Biochemist: The target is a TTF-type domain-containing protein from Mesangiospermae.

Target sequence: MVDILLQKGPKRDKSIRHGPRDKISRRFSATAYSRVLPNGETCDREWLVYSKDLDKIFCFCCKLLRKGLVRGSLANEGFSDWIHLSGRLQQHETSREHVTNMSTWYDLRTRLKNNQTIDKVAQ

Starting minibinder: SNELKDVYGMDKDEAIELVRELMKKIEDSDYSDEDKDILAQIAKNILEELEAFDNEEAEILLKELLKIIRRLRQ

Predicted structure:
């Protein structure tokens, strides 16, 4: 069981292009996964996840690393105010908590990757 | 819907057991105390989501934890 889950790993469901429309005909779109930089290039919002069952987006970094009470729907109950999505994403990406959590997560991944040989020797 | 059951063949109680098993593997690992503390906090947050009966959020967080620690098997 554990071995199978570790091999498969989590991934986004890329087949979900849109969520259902709300009362003002707005919806989640998979284009939200891409951030357009000022120079016109795009980068992936690796922290962003969409839940089809909840019809909400979350920041997985802030949910994984939260300690106690935290502010913002992206770290808690999820965000679904689609008409204000672009502004909310920009506000979240520049927040101190998000920047700190992203750094913690990337540094952790790097340290765990670098310690891979130690784990195999301990077997 | 219960995506953990559909994709991994697992219900809520099995997911809780998996997270507790992962917590034990983290504690027994050669990771630094700082990294063990971070990983333990992540596991605690996933357990809180599972106990809140919000299985899809817990599944999303569990998937990300598994990406972080999948190297324990390789």
């Amino acid at each position: 069981m554990v071995d199978i889950l570790l091999q498969k790993g989590p991934k986004r469901d890329k087949s979900i292009r849109h969520g259902p429309r709300d009362k003002i005909s707005r919806r989640f779109s998979a284009t939200a996964y891409s951030r357009v930089l000022p120079n016109g290039e795009t980068c992936d919002r690796e922290w962003l996840v969409y839940s089809k069952d909840l019809d909400k987006i979350f920041c997985f970094c802030c949910k994984l690393l939260r300690k106690g009470l935290v502010r913002g729907s992206l770290a808690n109950e999820g965000f679904s105010d689609w008409i204000h999505l672009s502004g909310r994403l920009q506000q979240h990406e520049t927040s101190r908590e998000h920047v700190t959590n992203m750094s913690t997560w990337y540094d952790l991944r790097t340290r765990l990757k670098n310690n891979q040989t130690i784990d195999k020797v301990a077997q | 819907s219960n995506e953990l059951k559909d994709v991994y063949g697992m219900d809520k109680d099995e997911a809780i057991e998996l997270v507790r098993e992962l917590m034990k593997k983290i504690e027994d690992s050669d990771y630094s105390d700082e990294d063990k503390d971070i990983l333990a906090q992540i596991a605690k947050n996933i357990l809180e989501e599972l106990e809140a009966f919000d299985n899809e959020e817990a599944e999303i967080l569990l998937k990300e934890l598994l990406k972080i620690i999948r190297r324990l098997r390789q």

Structural biologist: All structures and outcomes here are computed predictions, not measurements.

Biochemist: The first round is Asp54→Met, at a binder loop residue that only grazes target Leu54. What happens?

Structural biologist: The replacement is predicted to be harmless, but the baseline, our best design so far, stays. Methionine finds no stable partner.

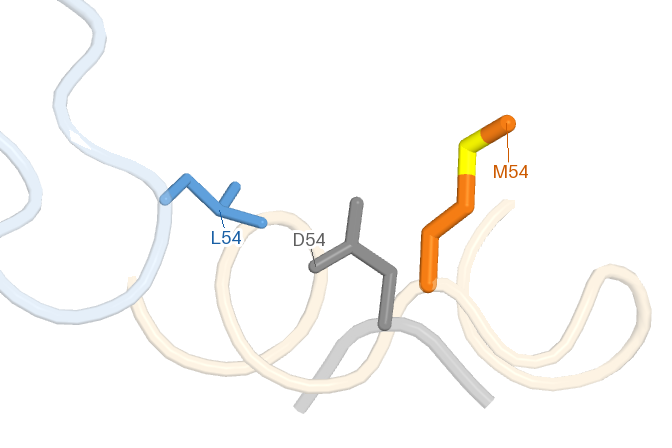
Asp54→Met near target Leu54, with old side chains gray, new ones orange and target residues blue throughout the close-ups. Here and below, any dashes link polar atoms that lie close in one sampled model; only those that persist from model to model count as bonds in the text.

Biochemist: Next come Glu56→Gln and Leu61→Arg in helix 3. Glu56 hydrogen-bonds to target Ser51 and lies against Asp53, while Leu61 touches target Lys63 and Leu64.

Structural biologist: The pair underperforms in silico and is dropped. No reliable pose emerges. Arginine beside a lysine and a leucine could be unfavorable, but the two effects can't be separated.

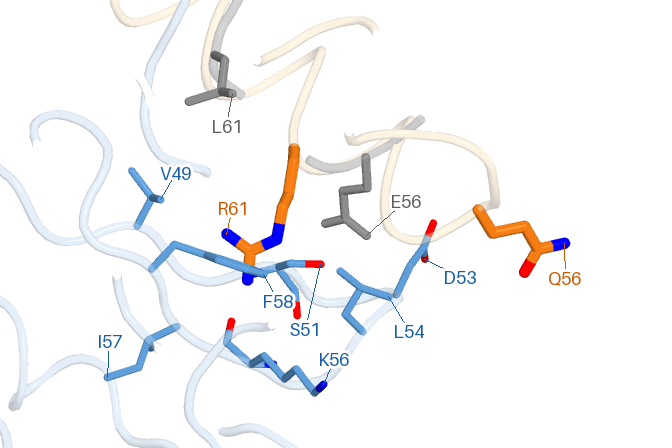
Leu61→Arg and Glu56→Gln laid onto the earlier pose, near target Ser51, Asp53 and Phe58.

Biochemist: What about Glu56→Lys alone, at that same contact with target Ser51 and Asp53?

Structural biologist: Predicted binding hardly changes, and the baseline stands. Lysine makes no lasting contact. Perhaps relieving the repulsion from Asp53 offsets the lost hydrogen bond.

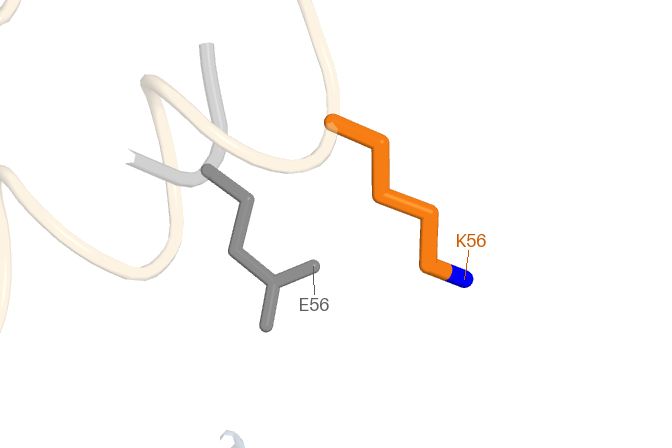
Glu56→Lys, with the old binder laid onto the new pose and no target residue close enough to draw.

Biochemist: In helix 2, Asn45 hydrogen-bonds to the backbone of target Leu64 and Arg66. How does Asn45→Tyr fare?

Structural biologist: It is predicted to bind much more weakly, so asparagine stays. The complex has no trustworthy pose. A bulky ring probably can't reproduce a small amide's close backbone bonds.

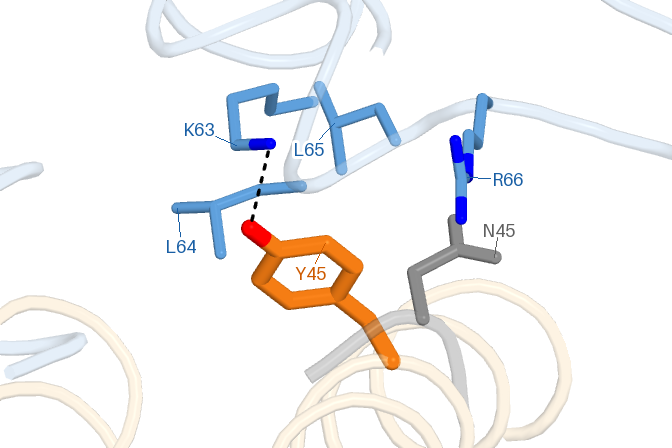
Asn45→Tyr beside target Lys63, Leu64, Leu65 and Arg66.

Biochemist: Now Leu61→Tyr with Arg71→Asp. Leu61 rests on target Lys63 and Leu64, and Arg71 just brushes target Gln116.

Structural biologist: Together they are predicted to be harmless, and neither is kept. The binder shifts, Tyr61 retains only Lys63, and Asp71 is free. Binder Glu48 gains a salt bridge to target Arg66 while Ile68 leaves target Trp105, possibly an even trade.

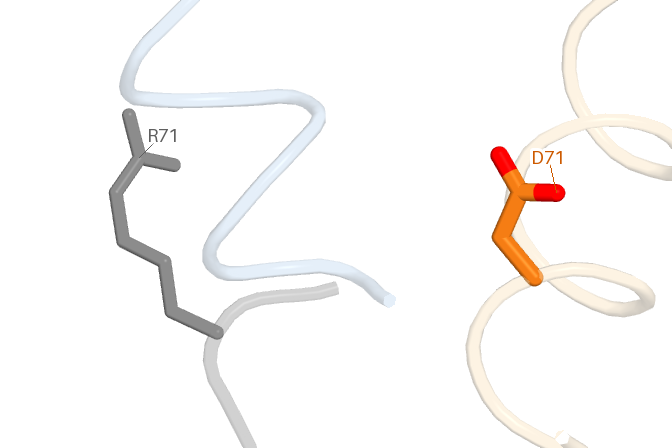
Arg71→Asp, with the old binder laid onto the new pose and no target residue within drawing range.

Biochemist: And Glu57→Leu with Lys67→Arg? Glu57 touches target Leu54 and Phe58 and pairs with Lys63, while Lys67 lies on target Pro10.

Structural biologist: This design is predicted to bind more tightly and becomes the baseline. In a shifted pose, Leu57 sits against Phe58 and Lys63, and Arg67 approaches the like-charged target Arg109. Binder Glu48 pairs with target Arg66, and Asp54 settles on target Leu54. Leucine may suit the aromatic surface better, though neither replacement is tested alone.

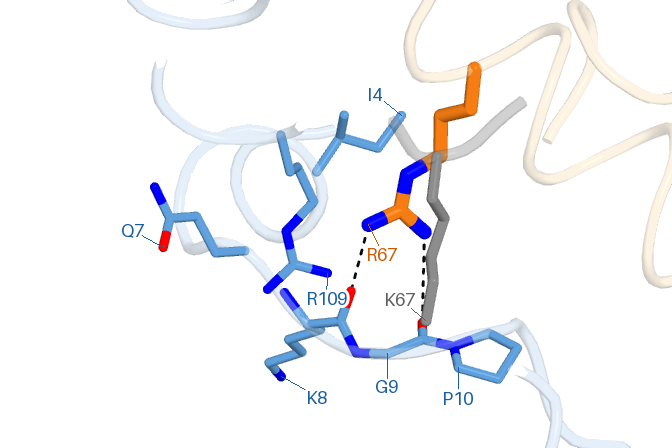
Lys67→Arg near target Gln7, Pro10 and Arg109.

Biochemist: Binder Glu64 now skims target Gly9 and Trp105. What does Glu64→Asp do?

Structural biologist: It is predicted to be harmful and is discarded. Aspartate touches target Phe60, and binder Asp54 loses target Leu54. The shorter chain may hold its charge too near a nonpolar surface.

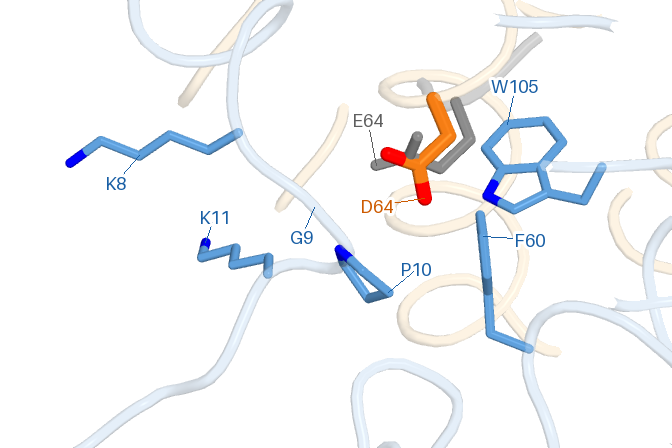
Glu64→Asp near target Gly9, Pro10, Phe60 and Trp105.

Biochemist: Asp54→Met comes up again, with the aspartate now resting on target Leu54.

Structural biologist: Here it outperforms the baseline in silico and is carried forward. Methionine reaches both Leu54 and Phe58 on the target. The shifted pose probably brings this hydrophobic patch within reach, which would explain why the same replacement does nothing in the starting design.

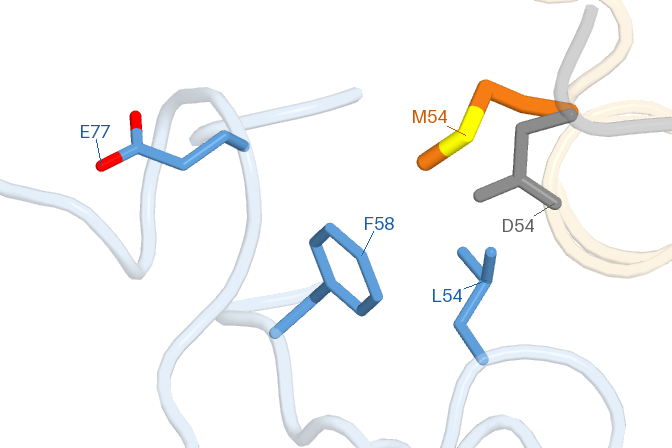
Asp54→Met beside target Leu54, Phe58 and Glu77.

Biochemist: Next are Ile42→Ala, Glu49→Asp and Leu65→Ile. Ile42 touches target Leu64 and Leu65, Glu49 pairs with target Lys63 and Arg66, and the binder's own Leu65 has no regular partner.

Structural biologist: The trio is predicted to be helpful and joins the baseline. Ala42 keeps Leu64, Asp49 keeps both salt bridges, and Ile65 meets target Leu64 and Trp105. Binder Asn45 and Ile46 gain contacts, while Leu39, Ile60 and Leu61 lose some. Smaller side chains may let helix 2 sit closer, but no single replacement can be credited.

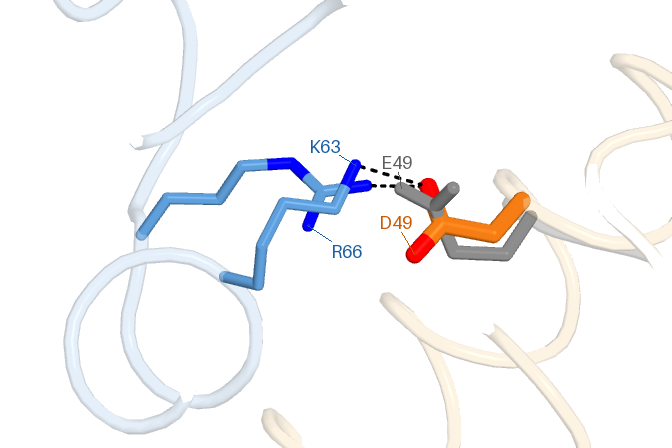
Glu49→Asp with target Lys63 and Arg66.

Biochemist: Then Ile38→Phe, Glu64→Ile and Arg71→Gln? Ile38 touches target Thr104, Glu64 now lies across target Gly9, Pro10, Phe60 and Trp105, and Arg71 is unengaged.

Structural biologist: They underperform badly in silico and are rejected. The pose moves, Phe38 adds target Leu65 and Leu108, Ile64 loses Gly9, and Gln71 reaches target Leu112. The contacts don't explain the drop.

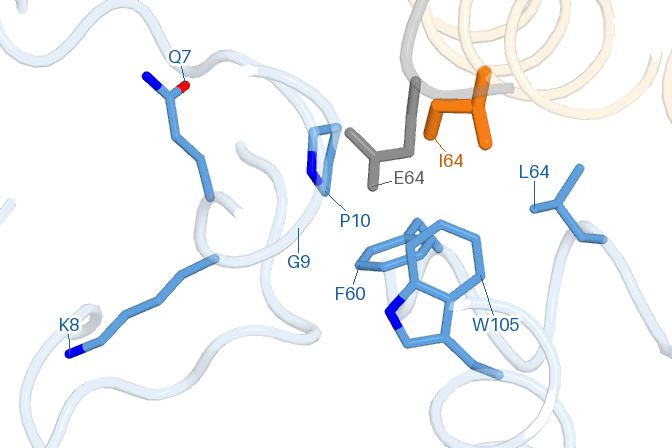
Glu64→Ile near target Gly9, Pro10, Phe60 and Trp105.

Biochemist: Binder Ile68 contacts target Trp105, Arg109 and Leu112. What about Ile68→Ala?

Structural biologist: The prediction is essentially level, so the baseline holds. Alanine keeps only Trp105, and binder Leu61 regains target Lys63. Bulk at position 68 seems dispensable.

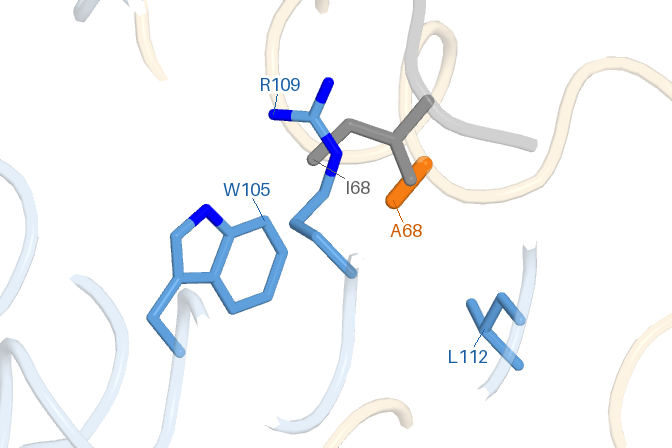
Ile68→Ala beside target Trp105, Arg109 and Leu112.

Biochemist: Now Asp30→Glu, Glu56→Val and Arg71→Lys. Loop residue Asp30 is near the like-charged target Asp119, and Arg71 is free. Glu56 bonds to target Ser51 and now to the backbone of Lys52 and Asp53.

Structural biologist: Predicted binding is far weaker, and none is kept. Glu30 and Lys71 have no stable partners, and Val56 touches only target Val49. The binder shifts, with Asn45 and Asp49 losing contacts to target Arg66. Valine's inability to make those hydrogen bonds is a plausible cause.

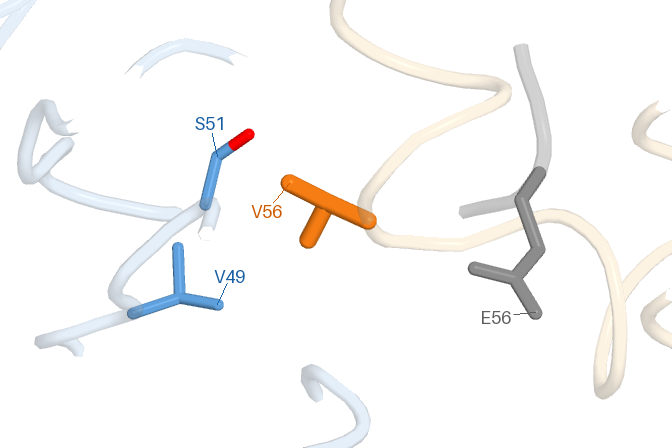
Glu56→Val near target Val49 and Ser51, with the old binder laid onto the new pose.

Biochemist: How about Leu57→Trp with Ile68→Glu? Leu57 lies on target Phe58 and Lys63, and Ile68 on target Trp105, Arg109 and Leu112.

Structural biologist: The pair is predicted to be very harmful and is set aside. Trp57 adds target Val49 and Phe60, while binder Ile60 loses Val49. Glu68 pairs with Arg109 but leaves Leu112. Crowding by tryptophan, or a charge against Trp105, could outweigh the new contacts.

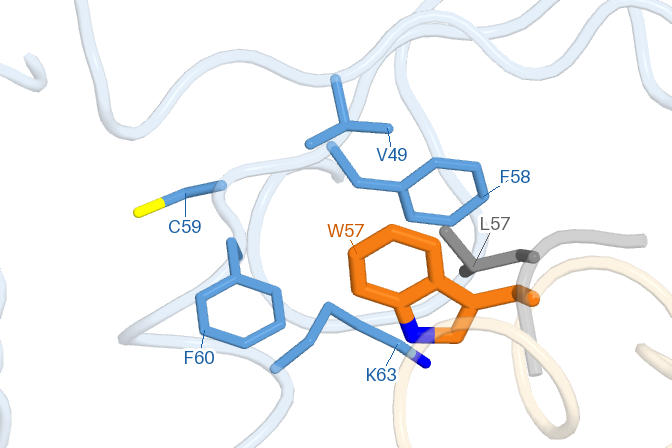
Leu57→Trp among target Val49, Phe58, Phe60 and Lys63.

Biochemist: Next, Ile65→Val and Arg67→Ile. Ile65 touches target Leu64 and Trp105, and Arg67 bonds to target Gln7's backbone, near Arg109.

Structural biologist: They are predicted to be harmless, leaving the baseline unchanged. Val65 only grazes its partners, Ile67 has none, and binder Leu61 picks up target Lys63. Losing the repulsion from Arg109 may balance losing the hydrogen bond.

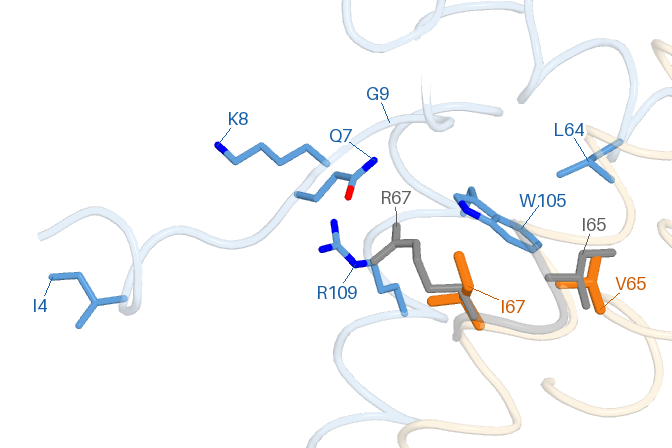
Arg67→Ile and Ile65→Val near target Gln7, Leu64, Trp105 and Arg109.

Biochemist: And Ile65→Val with Ile46→Ala? Both isoleucines rest on target Leu64, with Ile65 also on Trp105.

Structural biologist: That design is predicted to bind much more weakly, so both isoleucines remain. Neither smaller residue holds a contact. Since Val65 is tolerated in the previous round, Ala46 is the likelier cause, though trimming both around Leu64 may compound the loss.

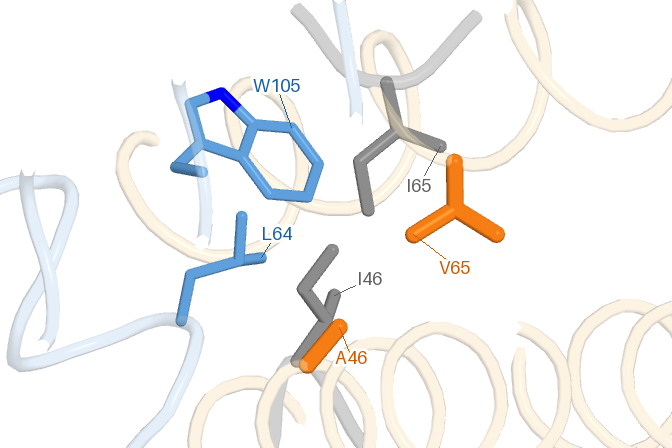
Ile65→Val and Ile46→Ala near target Leu64 and Trp105.

Biochemist: Now Tyr31→Met, Asp49→Tyr and Arg67→Gln. Loop residue Tyr31 touches target Leu112, Asp49 pairs with target Lys63 and Arg66, and Arg67 bonds to target Gln7.

Structural biologist: The set underperforms in silico and is dropped. Met31 keeps Leu112, Gln67 is unengaged, and Tyr49 bonds to Lys63's backbone but forms no salt bridge. Binder Asn45 and Ile65 also lose contacts. I suspect the missing negative charge at 49.

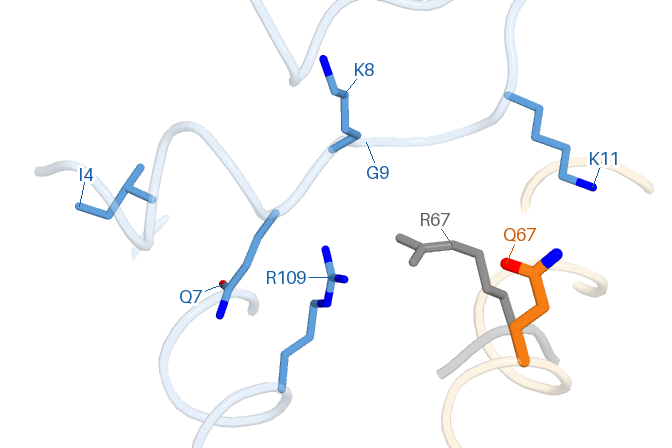
Arg67→Gln near target Gln7, Lys8 and Arg109.

Biochemist: What of Asn45→Ile with Glu64→Met? Asn45 bonds to the backbone of target Lys63, Leu64 and Arg66, and Glu64 spans target Gly9, Pro10, Phe60 and Trp105.

Structural biologist: They are predicted to be harmful and aren't adopted. Ile45 touches Lys63 and Leu64 without hydrogen bonds, and Met64 contacts target Arg12 and Phe60. As the pose shifts, binder Leu18 meets the target's N-terminus, while Ile38 and Gln41 lose their partners. As with tyrosine, losing the amide at 45 probably matters.

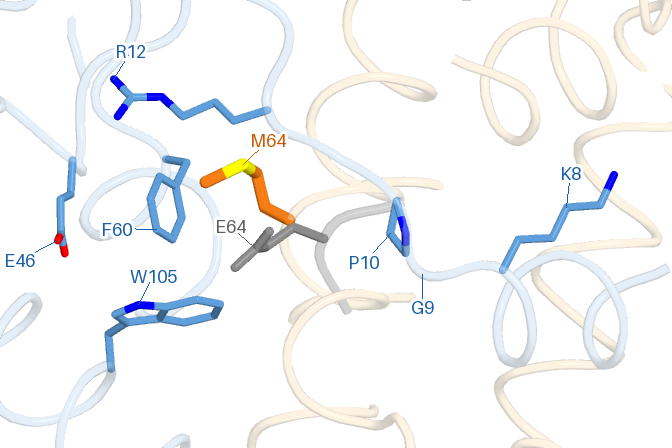
Glu64→Met near target Pro10, Arg12, Phe60 and Trp105.

Biochemist: Then Glu34→Asp, Glu56→Tyr and Arg67→Glu. Glu34 in helix 2 brushes target Arg111, Glu56 bonds to target Ser51, Lys52 and Asp53, and Arg67 to target Gln7.

Structural biologist: They fall far below the baseline in silico and are discarded. Asp34 and Glu67 have no stable partners, and Tyr56 lies on target Val49 and Ser51 without hydrogen bonds. The pose shifts, costing binder Asn45, Met54 and Glu64 contacts. Position 56 is again a suspect, though not isolated.

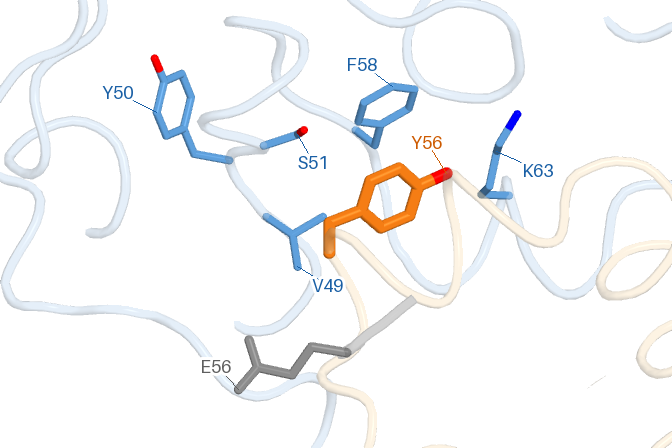
Glu56→Tyr near target Val49, Ser51 and Phe58, with the old binder laid onto the new pose.

Biochemist: And Glu56→Ala alone, at those bonds to target Ser51, Lys52 and Asp53?

Structural biologist: Much weaker binding is predicted, so glutamate stays. Alanine merely touches Asp53, and binder Ile65 loses target Trp105. Glu56 apparently anchors this pose. Lysine may be tolerated in the starting design because the backbone bonds are absent there.

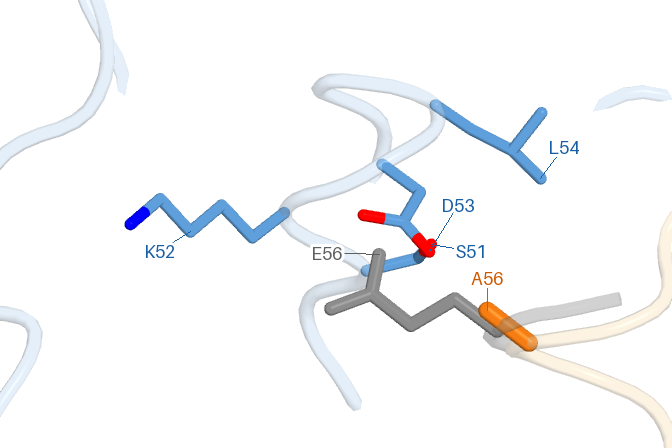
Glu56→Ala beside target Ser51, Lys52, Asp53 and Leu54.

Biochemist: Which design is best overall?

Structural biologist: The one carrying Ile42→Ala, Glu49→Asp, Asp54→Met, Glu57→Leu, Leu65→Ile and Lys67→Arg. It is predicted to bind far more tightly than the start, with a confidently modelled interface.

Final sequence: SNELKDVYGMDKDEAIELVRELMKKIEDSDYSDEDKDILAQAAKNILEDLEAFMNELAEILLKEILRIIRRLRQ

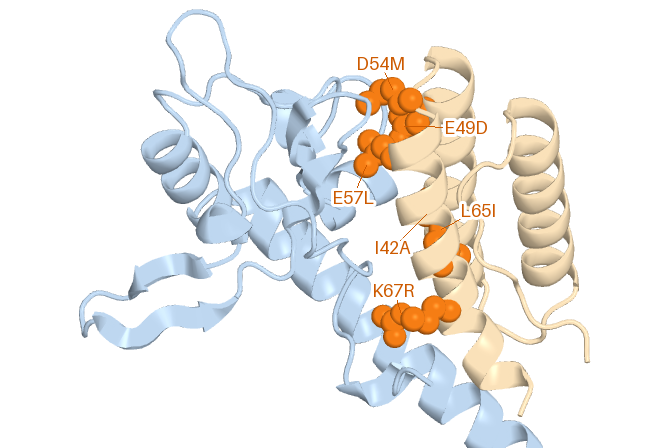
The final complex, with the target pale blue, the binder pale orange and side chains differing from the start as orange spheres.

Biochemist: So what does this target want from a binder?

Structural biologist: The predictions favor polar anchors around a hydrophobic center. The anchors are binder Asn45 on the backbone around target Leu64, Glu56 at target Ser51 to Asp53, and probably an acid at 49 between target Lys63 and Arg66. The center favors methionine at 54 on target Leu54 and Phe58, and likely leucine at 57 and isoleucine at 46, against target Phe58 and Leu64 respectively. Glutamate is preferred to aspartate at 64, while 65, 67 and 68 tolerate some smaller nonpolar side chains.

The predictions argue against removing the hydrogen bonds at 45 or 56 in this pose, or trimming 46 and 65 together. Large aromatics at 38, 49 and 57 appear only in underperforming combinations, so extra contacts alone are a poor guide.